Mutating a minibinder against a pentapeptide repeat protein

The target is a pentapeptide repeat-containing protein from Paucilactobacillus nenjiangensis, possibly just one domain of it: MNQATVDKMIVEHEQWLDDHETGNRADFSNLDLSSNSFAYHDLSYAIFDGANLSRADFEDDILNGTSFVGAIMIATDLSYAAMFGTDFQYAELTNAFVDDIYGAGVDFRHCLIDDFEEISQHISDARFDDEV

The starting design is a helical minibinder of 65 residues: SELERRVRFAREQIASFAEYVKTTDVESLGPAMRAFVEAIRKRVPEEIAERLIEEFERAIEEAAQ

Co-folded model of the target and the binder:
């Protein structure tokens, strides 16, 4: 997606976080956002459901209550992100970068992810599928 | 500057963490708290990290009351 359009949506979202009477809660659902940058922003409660976020940059983001339900997040950079109540159900997180993430109450059920040990050391009360 | 941005976001993250503590049992947040402290120490100079960690610990203590 054009990065200037993404940046405008982010500014409006951060305005909405400060005062719900202004700005607009960001809804990026089902958009092609591959390789777009979201780094160093507060995206709490933004919606990315079903979006293509392959190789997107979320470094140092605040993602509290952010929804990534069904998102494609292959090789997405989530390093240093805060995740409290973040929803990754049905997301494709193969090869995502999760260095030094932190948070609690994150839902990883029904997603494809391969760094369970790293995540469990950094995320309290993470929910995973019951597998073997 | 990049450092100023990191410090500003660290303080926003401290506030977000403290809000979560108000609705959660702090004993269950050990992994998250350790990860946050480690992230701070990796991202800013030691003197600044020590100040931010003190702010973090104080904010958590207040939120947990």
């Amino acid at each position: 997606m054009n990065q200037a359009t993404v940046d405008k949506m982010i500014v409006e979202h951060e305005q909405w976080l400060d005062d719900h009477e202004t700005g607009n809660r960001a809804d990026f659902s089902n958009l092609d956002l591959s390789s777009n940058s979201f780094a160093y922003h507060d995206l709490s409660y933004a919606i990315f459901d079903g979006a293509n976020l392959s190789r997107a940059d979320f470094e140092d983001d605040i993602l509290n209550g952010t929804s990534f339900v069904g998102a494609i997040m292959i090789a997405t950079d989530l390093s240093y992100a805060a995740m409290f109540g973040t929803d990754f159900q049905y997301a494709e997180l193969t090869n995502a970068f999760v260095d030094d993430i932190y948070g609690a109450g994150v839902d990883f059920r029904h997603c494809l992810i391969d760094d369970f040990e790293e995540i469990s050391q950094h995320i309290s009360d993470a929910r995973f599928d019951d597998e073997v | 500057s990049e450092l100023e941005r990191r410090v500003r976001f660290a303080r926003e993250q401290i506030a977000s963490f403290a809000e979560y503590v108000k609705t959660t049992d702090v004993e269950s947040l050990g992994p998250a708290m350790r990860a946050f402290v480690e992230a701070i120490r990796k991202r800013v100079p030691e003197e600044i990290a020590e100040r931010l960690i003190e702010e973090f610990e104080r904010a958590i203590e207040e939120a947990a009351q």

The site on the target spans loop residues such as Y40, H41, E59, D60, I62, Y80 and D100, strand residues including F84, Y102 and G103, and a helical stretch at S120 to H122 that runs on into I123 and S124. It offers a mix of aromatic rings, acidic side chains and backbone groups.

All structures and binding effects described here are inferred by computation, not observed. Each candidate carries one mutation and is compared with the current lead, the best design up to that point. At first that is the starting design, which cannot be placed on the target with confidence.

The first candidate, R5Y in the binder's first helix, seems to make little difference to predicted binding. The new tyrosine rests against target Y40 and hydrogen bonds to its backbone. That local fit is apparently not enough to improve the design as a whole, and R5 stays.

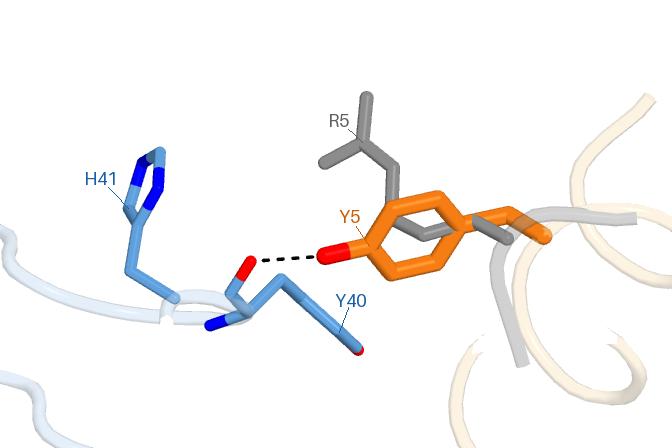
R5Y beside target Y40 and H41, with the old side chain in gray, the new one in orange and target residues in blue. These views use one predicted model apiece and draw its polar contacts as dashes; the text counts only contacts that most of the models share.

Next comes E2Q, and the computed verdict is a roughly equivalent binder. The mutation removes a negative charge near the start of the first helix, but the glutamine only grazes target Y40. The starting design remains the current lead.

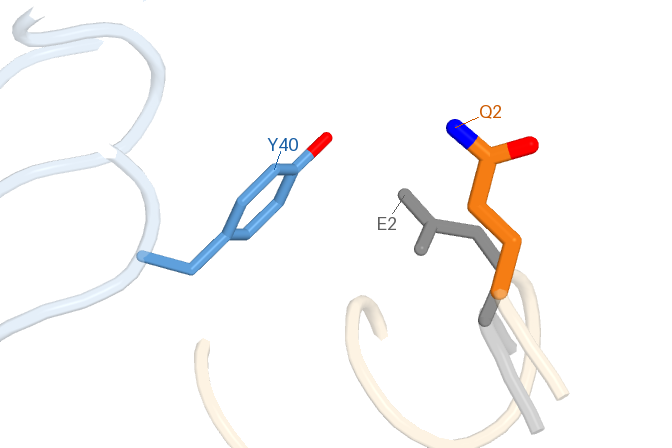
E2Q with target Y40.

When you put A35S into the second helix, predicted affinity holds about level. Neither the alanine nor the serine version settles into a reliable pose, so there are no contacts to interpret. A35 is kept.

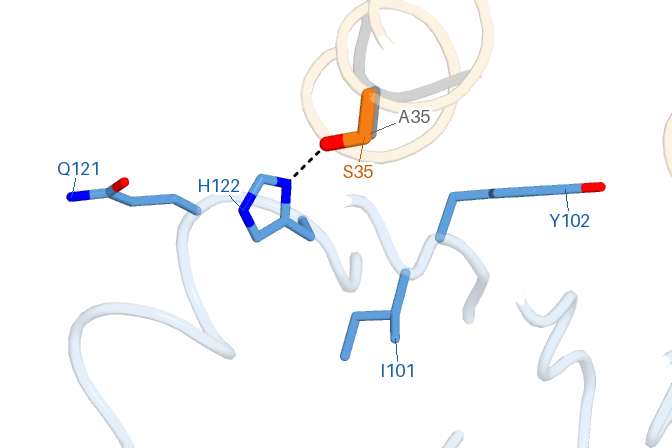
A35S with target I101, Y102, Q121 and H122.

The F9M candidate, set against the current lead, is modelled as a far stronger binder. Where the phenylalanine version had no dependable placement, this one docks with M9, on the first helix, packed against target Y40 and I62. Methionine is hydrophobic but slender and flexible, so it can probably follow a surface that a rigid ring fits poorly. F9M is carried forward as the current lead.

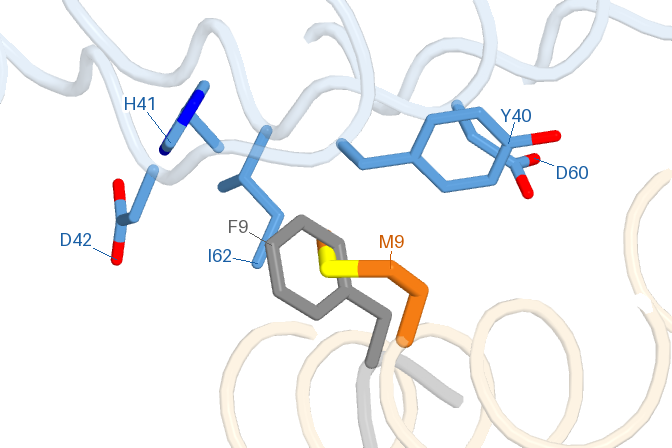
F9M with target Y40, H41, D42, D60 and I62.

With A32M installed, the binder is expected to be far inferior. In the current lead, A32 on the second helix lies against target G103, and its backbone hydrogen bonds to target S124. With methionine there, no trustworthy pose remains. Alanine against glycine lets two backbones approach closely, and a long side chain likely props them apart. A32 stays.

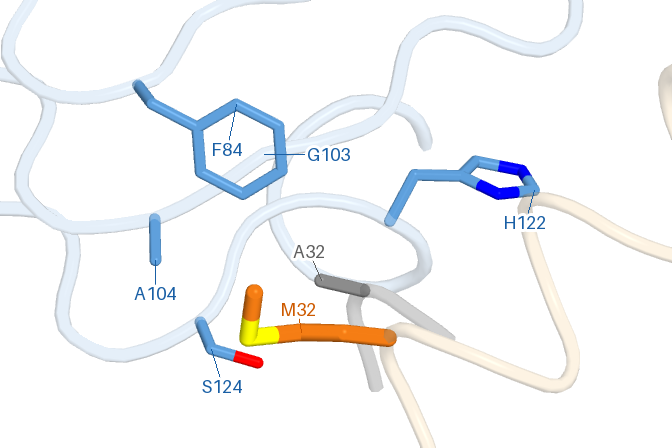
A32M with target F84, G103, A104, H122 and S124.

L29I seems to hurt predicted binding badly. L29, on the second helix, only brushes target A104 and S124, yet the isoleucine candidate cannot be docked reliably. Such light contacts don't explain the loss. Isoleucine's branch next to the backbone may disturb the binder's own packing, but that is a guess. The leucine is retained.

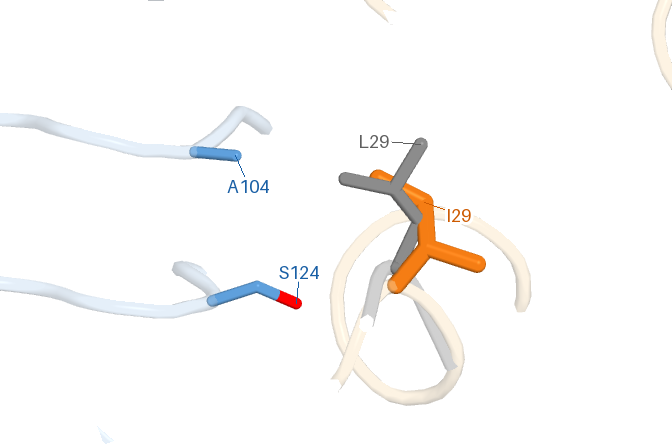
L29I with target A104 and S124.

For P31K, the computed verdict is an improved binder. Proline at this spot on the second helix rests on target S124. Lysine reaches further, hydrogen bonding to the backbone of target S120 and lying along Q121 and I123. Its carbon chain can pack while its amino tip meets a backbone carbonyl, which plausibly accounts for the gain. P31K joins F9M in the current lead.

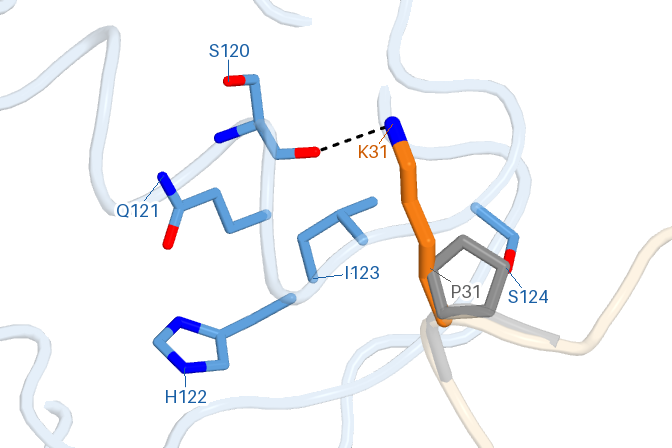
P31K with target S120, Q121, H122, I123 and S124.

Put R43L into the binder and predicted affinity falls steeply. From the second helix, R43 forms salt bridges with target E59 and D60, hydrogen bonds to Y40 and packs against Y80. Leucine has neither the charge nor the hydrogen bond donors for this acidic patch, which is probably why the pose becomes unreliable. R43 stays.

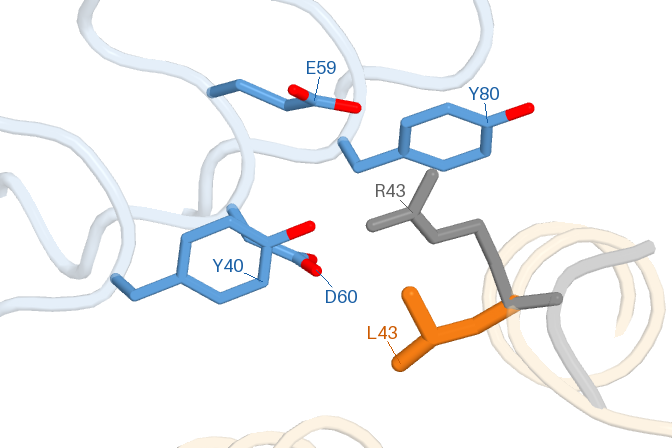
R43L laid onto the earlier design's pose, with target Y40, E59, D60 and Y80.

Compared with the current lead, A64S is modelled as about an equal binder. The position is at the end of the third helix, and neither residue makes lasting contact with the target. Elsewhere, binder Q13 picks up packing against target A82, to no evident benefit. The mutation is not kept.

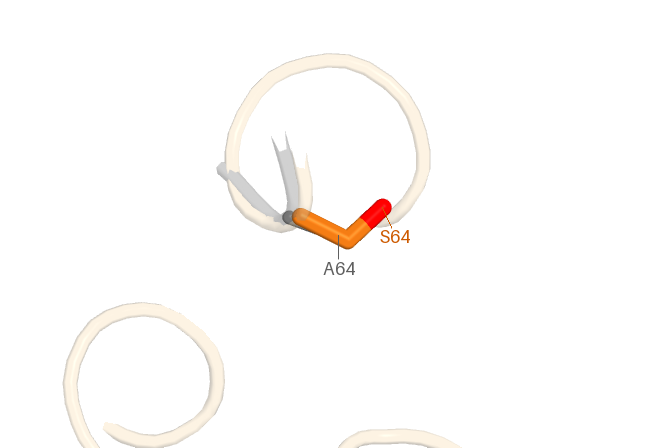
A64S, with no target residue close enough to be drawn.

With M9W in place, the binder is predicted to be much poorer. In the current lead, M9 nestles among target Y40, H41, D60 and I62, while the tryptophan candidate has no credible pose. As with the original phenylalanine, a bulky, rigid ring seems to be the wrong shape for this spot. Methionine remains.

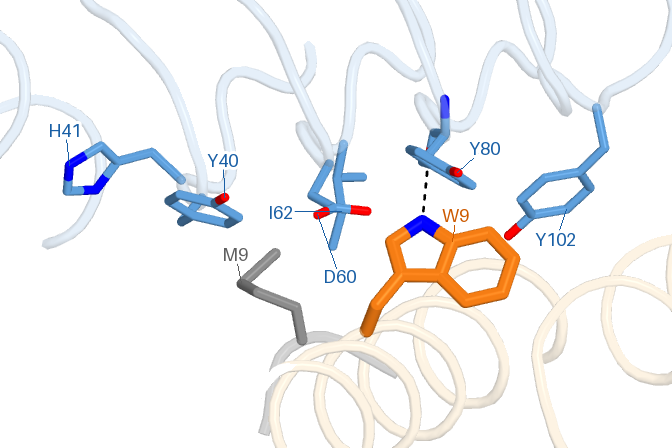
M9W with target Y40, H41, D60, I62, Y80 and Y102.

Q13R appears to do serious harm to predicted binding. Q13, on the first helix, hydrogen bonds to the backbone of target D60 and Y80 and to Y102, and packs against I62 and Y102. Arginine keeps those hydrogen bonds and adds a salt bridge and packing with D60, plus a bond to the backbone of D61, but it no longer packs on Y102. Further off, binder S28 gains a hydrogen bond to target D125.

The costs are spread along the first helix: binder E2 loses its hydrogen bond to target Y40, M9 loses H41, and S16 loses I62. The longer side chain may nudge the helix out of its seat, though the contacts don't settle this. A new salt bridge is no guarantee of a better design, and Q13 stays.

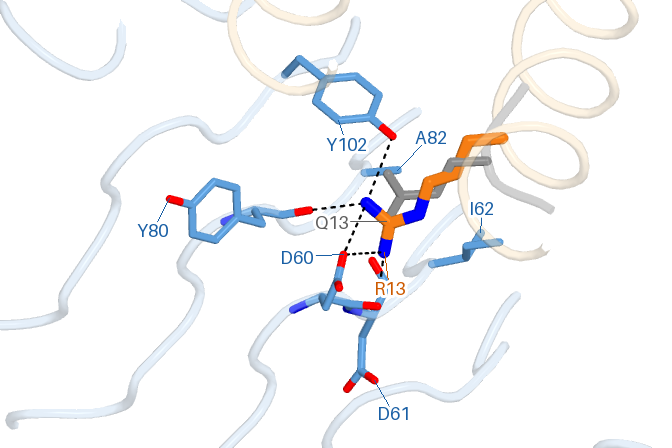
Q13R with target D60, D61, I62, Y80, A82 and Y102.

The computed verdict on M9L is a heavily impaired binder. Leucine touches only target Y40, giving up methionine's contacts with H41, D60 and I62. Binder Q13 loses its hydrogen bonds to the backbone of target D60 and Y80, binder S16 comes off I62, and binder E12 ends up near the like charge of target D42. Hydrophobicity alone evidently does not suffice, and the shorter, branched leucine probably lacks methionine's reach. M9 is kept.

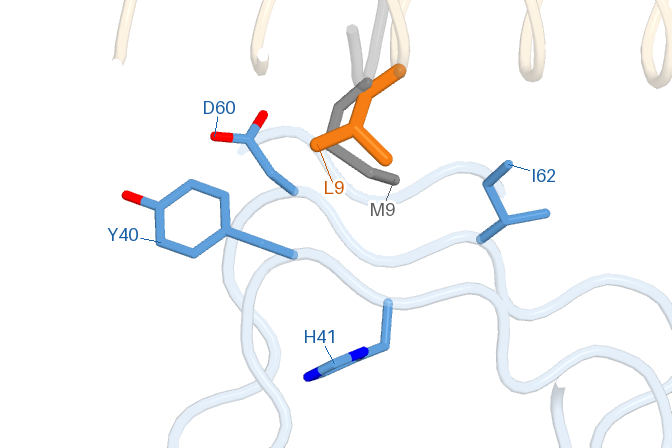
M9L with target Y40, H41, D60 and I62.

When you introduce R43E, expected affinity drops sharply. The arginine's salt bridges to target E59 and D60 are no longer possible, and the candidate cannot be placed with any certainty. Glutamate would bring a negative charge up to two others. Together with the leucine result, this suggests that the patch needs a positive partner, so R43 remains.

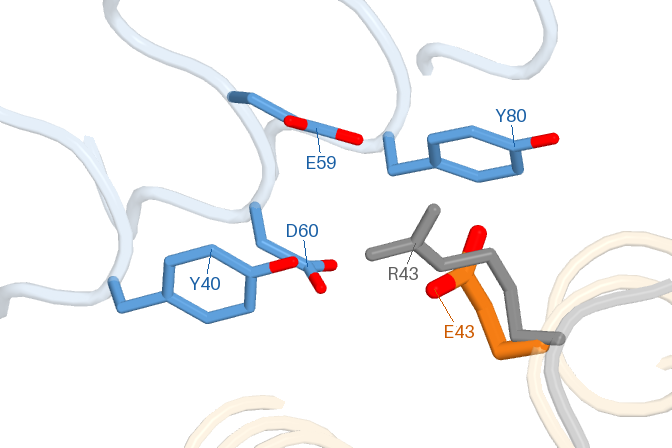
R43E laid onto the earlier design's pose, with target Y40, E59, D60 and Y80.

Set against the current lead, F36I is a far weaker binder in the model. F36, on the second helix, packs against the ring of target Y102, and with isoleucine there is no dependable pose. A smaller, branched side chain probably cannot replace the broad face of an aromatic ring. F36 stays.

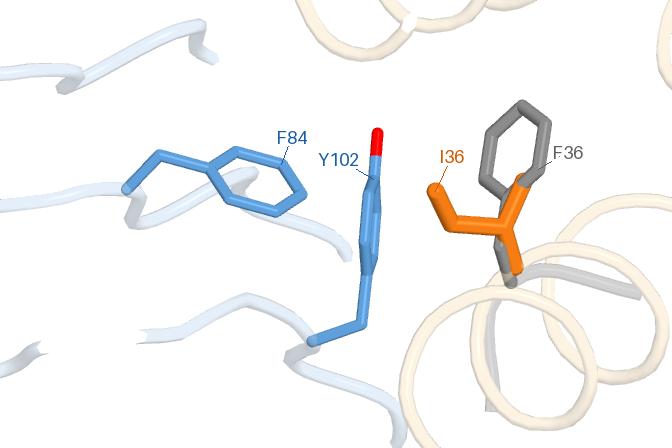
F36I laid onto the earlier design's pose, with target F84 and Y102.

With E12D installed, the binder is predicted to perform about the same. Both acids, on the first helix, make only glancing contact with target I62, so shortening the side chain changes little. Binder Q13 again gains packing against target A82 without a clear effect. The current lead is unchanged.

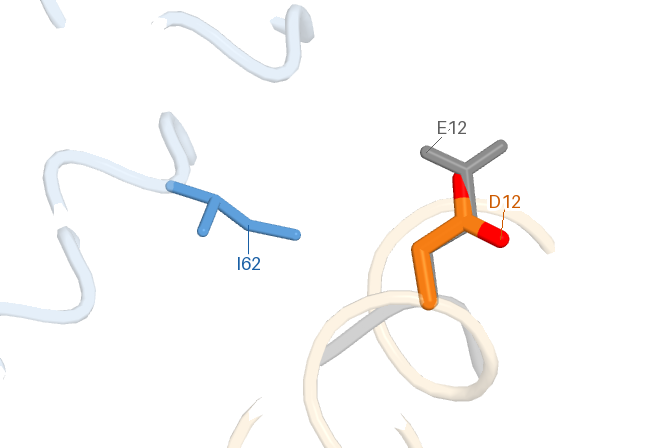
E12D with target I62.

F36E looks very damaging to predicted binding. The phenylalanine's packing on target Y102 is gone, and no reliable pose takes its place. Glutamate lacks the ring and also brings a charge that is likely costly to bury. It is not carried forward.

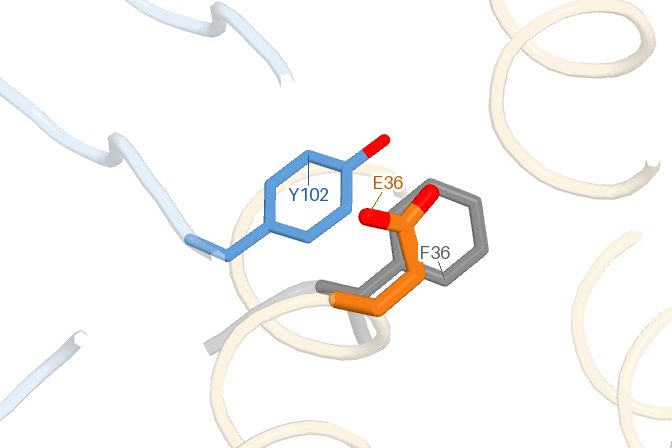
F36E laid onto the earlier design's pose, with target Y102.

For A39K, the computed verdict is a greatly improved binder. Alanine here, on the second helix, reaches only target Y80. Lysine packs along Y80, D100 and Y102, forms a salt bridge with D60 and hydrogen bonds to the backbone of Y80. Binder Q13 gives up its own bond to that backbone and gains one to the side chain of target D60.

Lysine seems well matched to this spot, with a carbon chain to lie against the tyrosines and a charged tip for the acid beyond them. A39K joins F9M and P31K in the current lead.

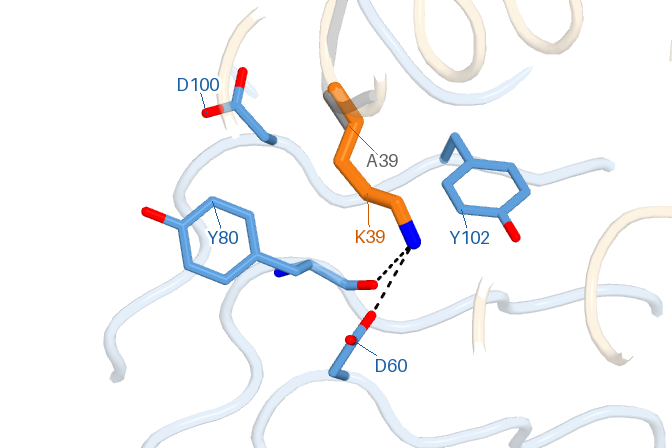
A39K with target D60, Y80, D100 and Y102.

Put F36M into this design and predicted affinity falls a long way. Methionine makes only faint contact with target Y102, where phenylalanine packed against it, and the pose shifts. Binder R5 trades packing on target Y40 for a hydrogen bond to its backbone, and binder R6 moves onto Y40. Binder M9 swaps target D60 for D42, and binder Q13 loses its hydrogen bond to target Y102. None of the three replacements tried has a ring, which suggests that the ring helps hold the binder in register. F36 is retained.

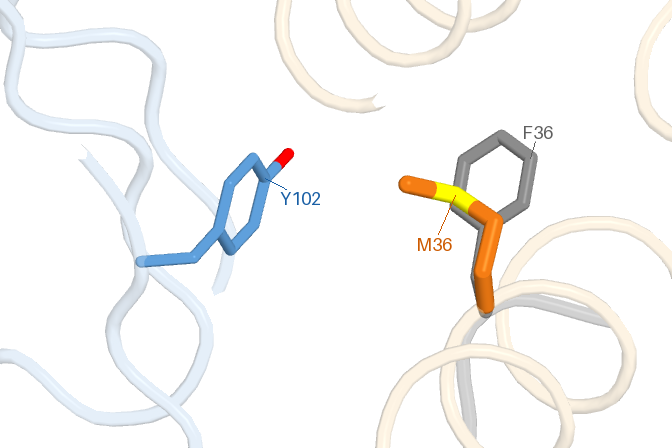
F36M with target Y102, with the old binder laid onto the new pose.

M9L, now set against a lead that carries K39, is again modelled as a much weaker binder. Leucine once more keeps only target Y40 and loses H41, D60 and I62. This time the effects reach the second helix, where binder K39 stops packing on target D100 and binder R43 loses its hydrogen bond to target Y40. The added lysine does not make up for the missing methionine, and M9 stays.

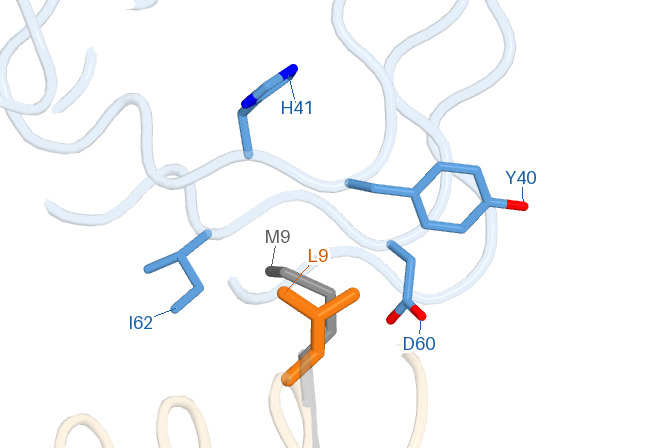
M9L with target Y40, H41, D60 and I62.

The best design overall carries F9M, P31K and A39K. It is predicted to bind far better than the start, and its interface is modelled with confidence: SELERRVRMAREQIASFAEYVKTTDVESLGKAMRAFVEKIRKRVPEEIAERLIEEFERAIEEAAQ

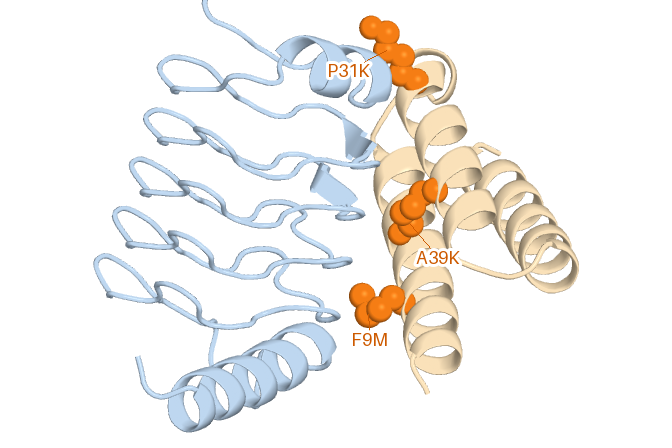
The final complex, with the target in pale blue, the binder in pale orange and the side chains that differ from the start as orange spheres.

Against this target, the predictions favor an interface carried by the binder's first two helices. On the first, position 9 wants methionine, long and flexible enough to fit among target Y40, H41, D60 and I62, where phenylalanine, tryptophan and leucine all fare much worse. Position 13 prefers glutamine to arginine for linking target D60 and Y102. Binder F17 and Y20 also pack on target F84, although neither was varied.

On the second helix, the predictions favor positive, hydrogen-bonding side chains at the acidic patch: K39 for target D60 and R43 for E59 and D60, with the untested K42 pairing with D100. They also favor lysine at 31 reaching the backbone of target S120, an aromatic ring at 36 against target Y102, and a small residue at 32 over target G103. The changes to avoid are bulk at 32, loss of the ring at 36, loss of the positive charge at 43 and, for less clear reasons, isoleucine at 29. Conservative swaps at binder positions 2, 12 and 64, at the edge of the interface or away from it, are predicted to change little.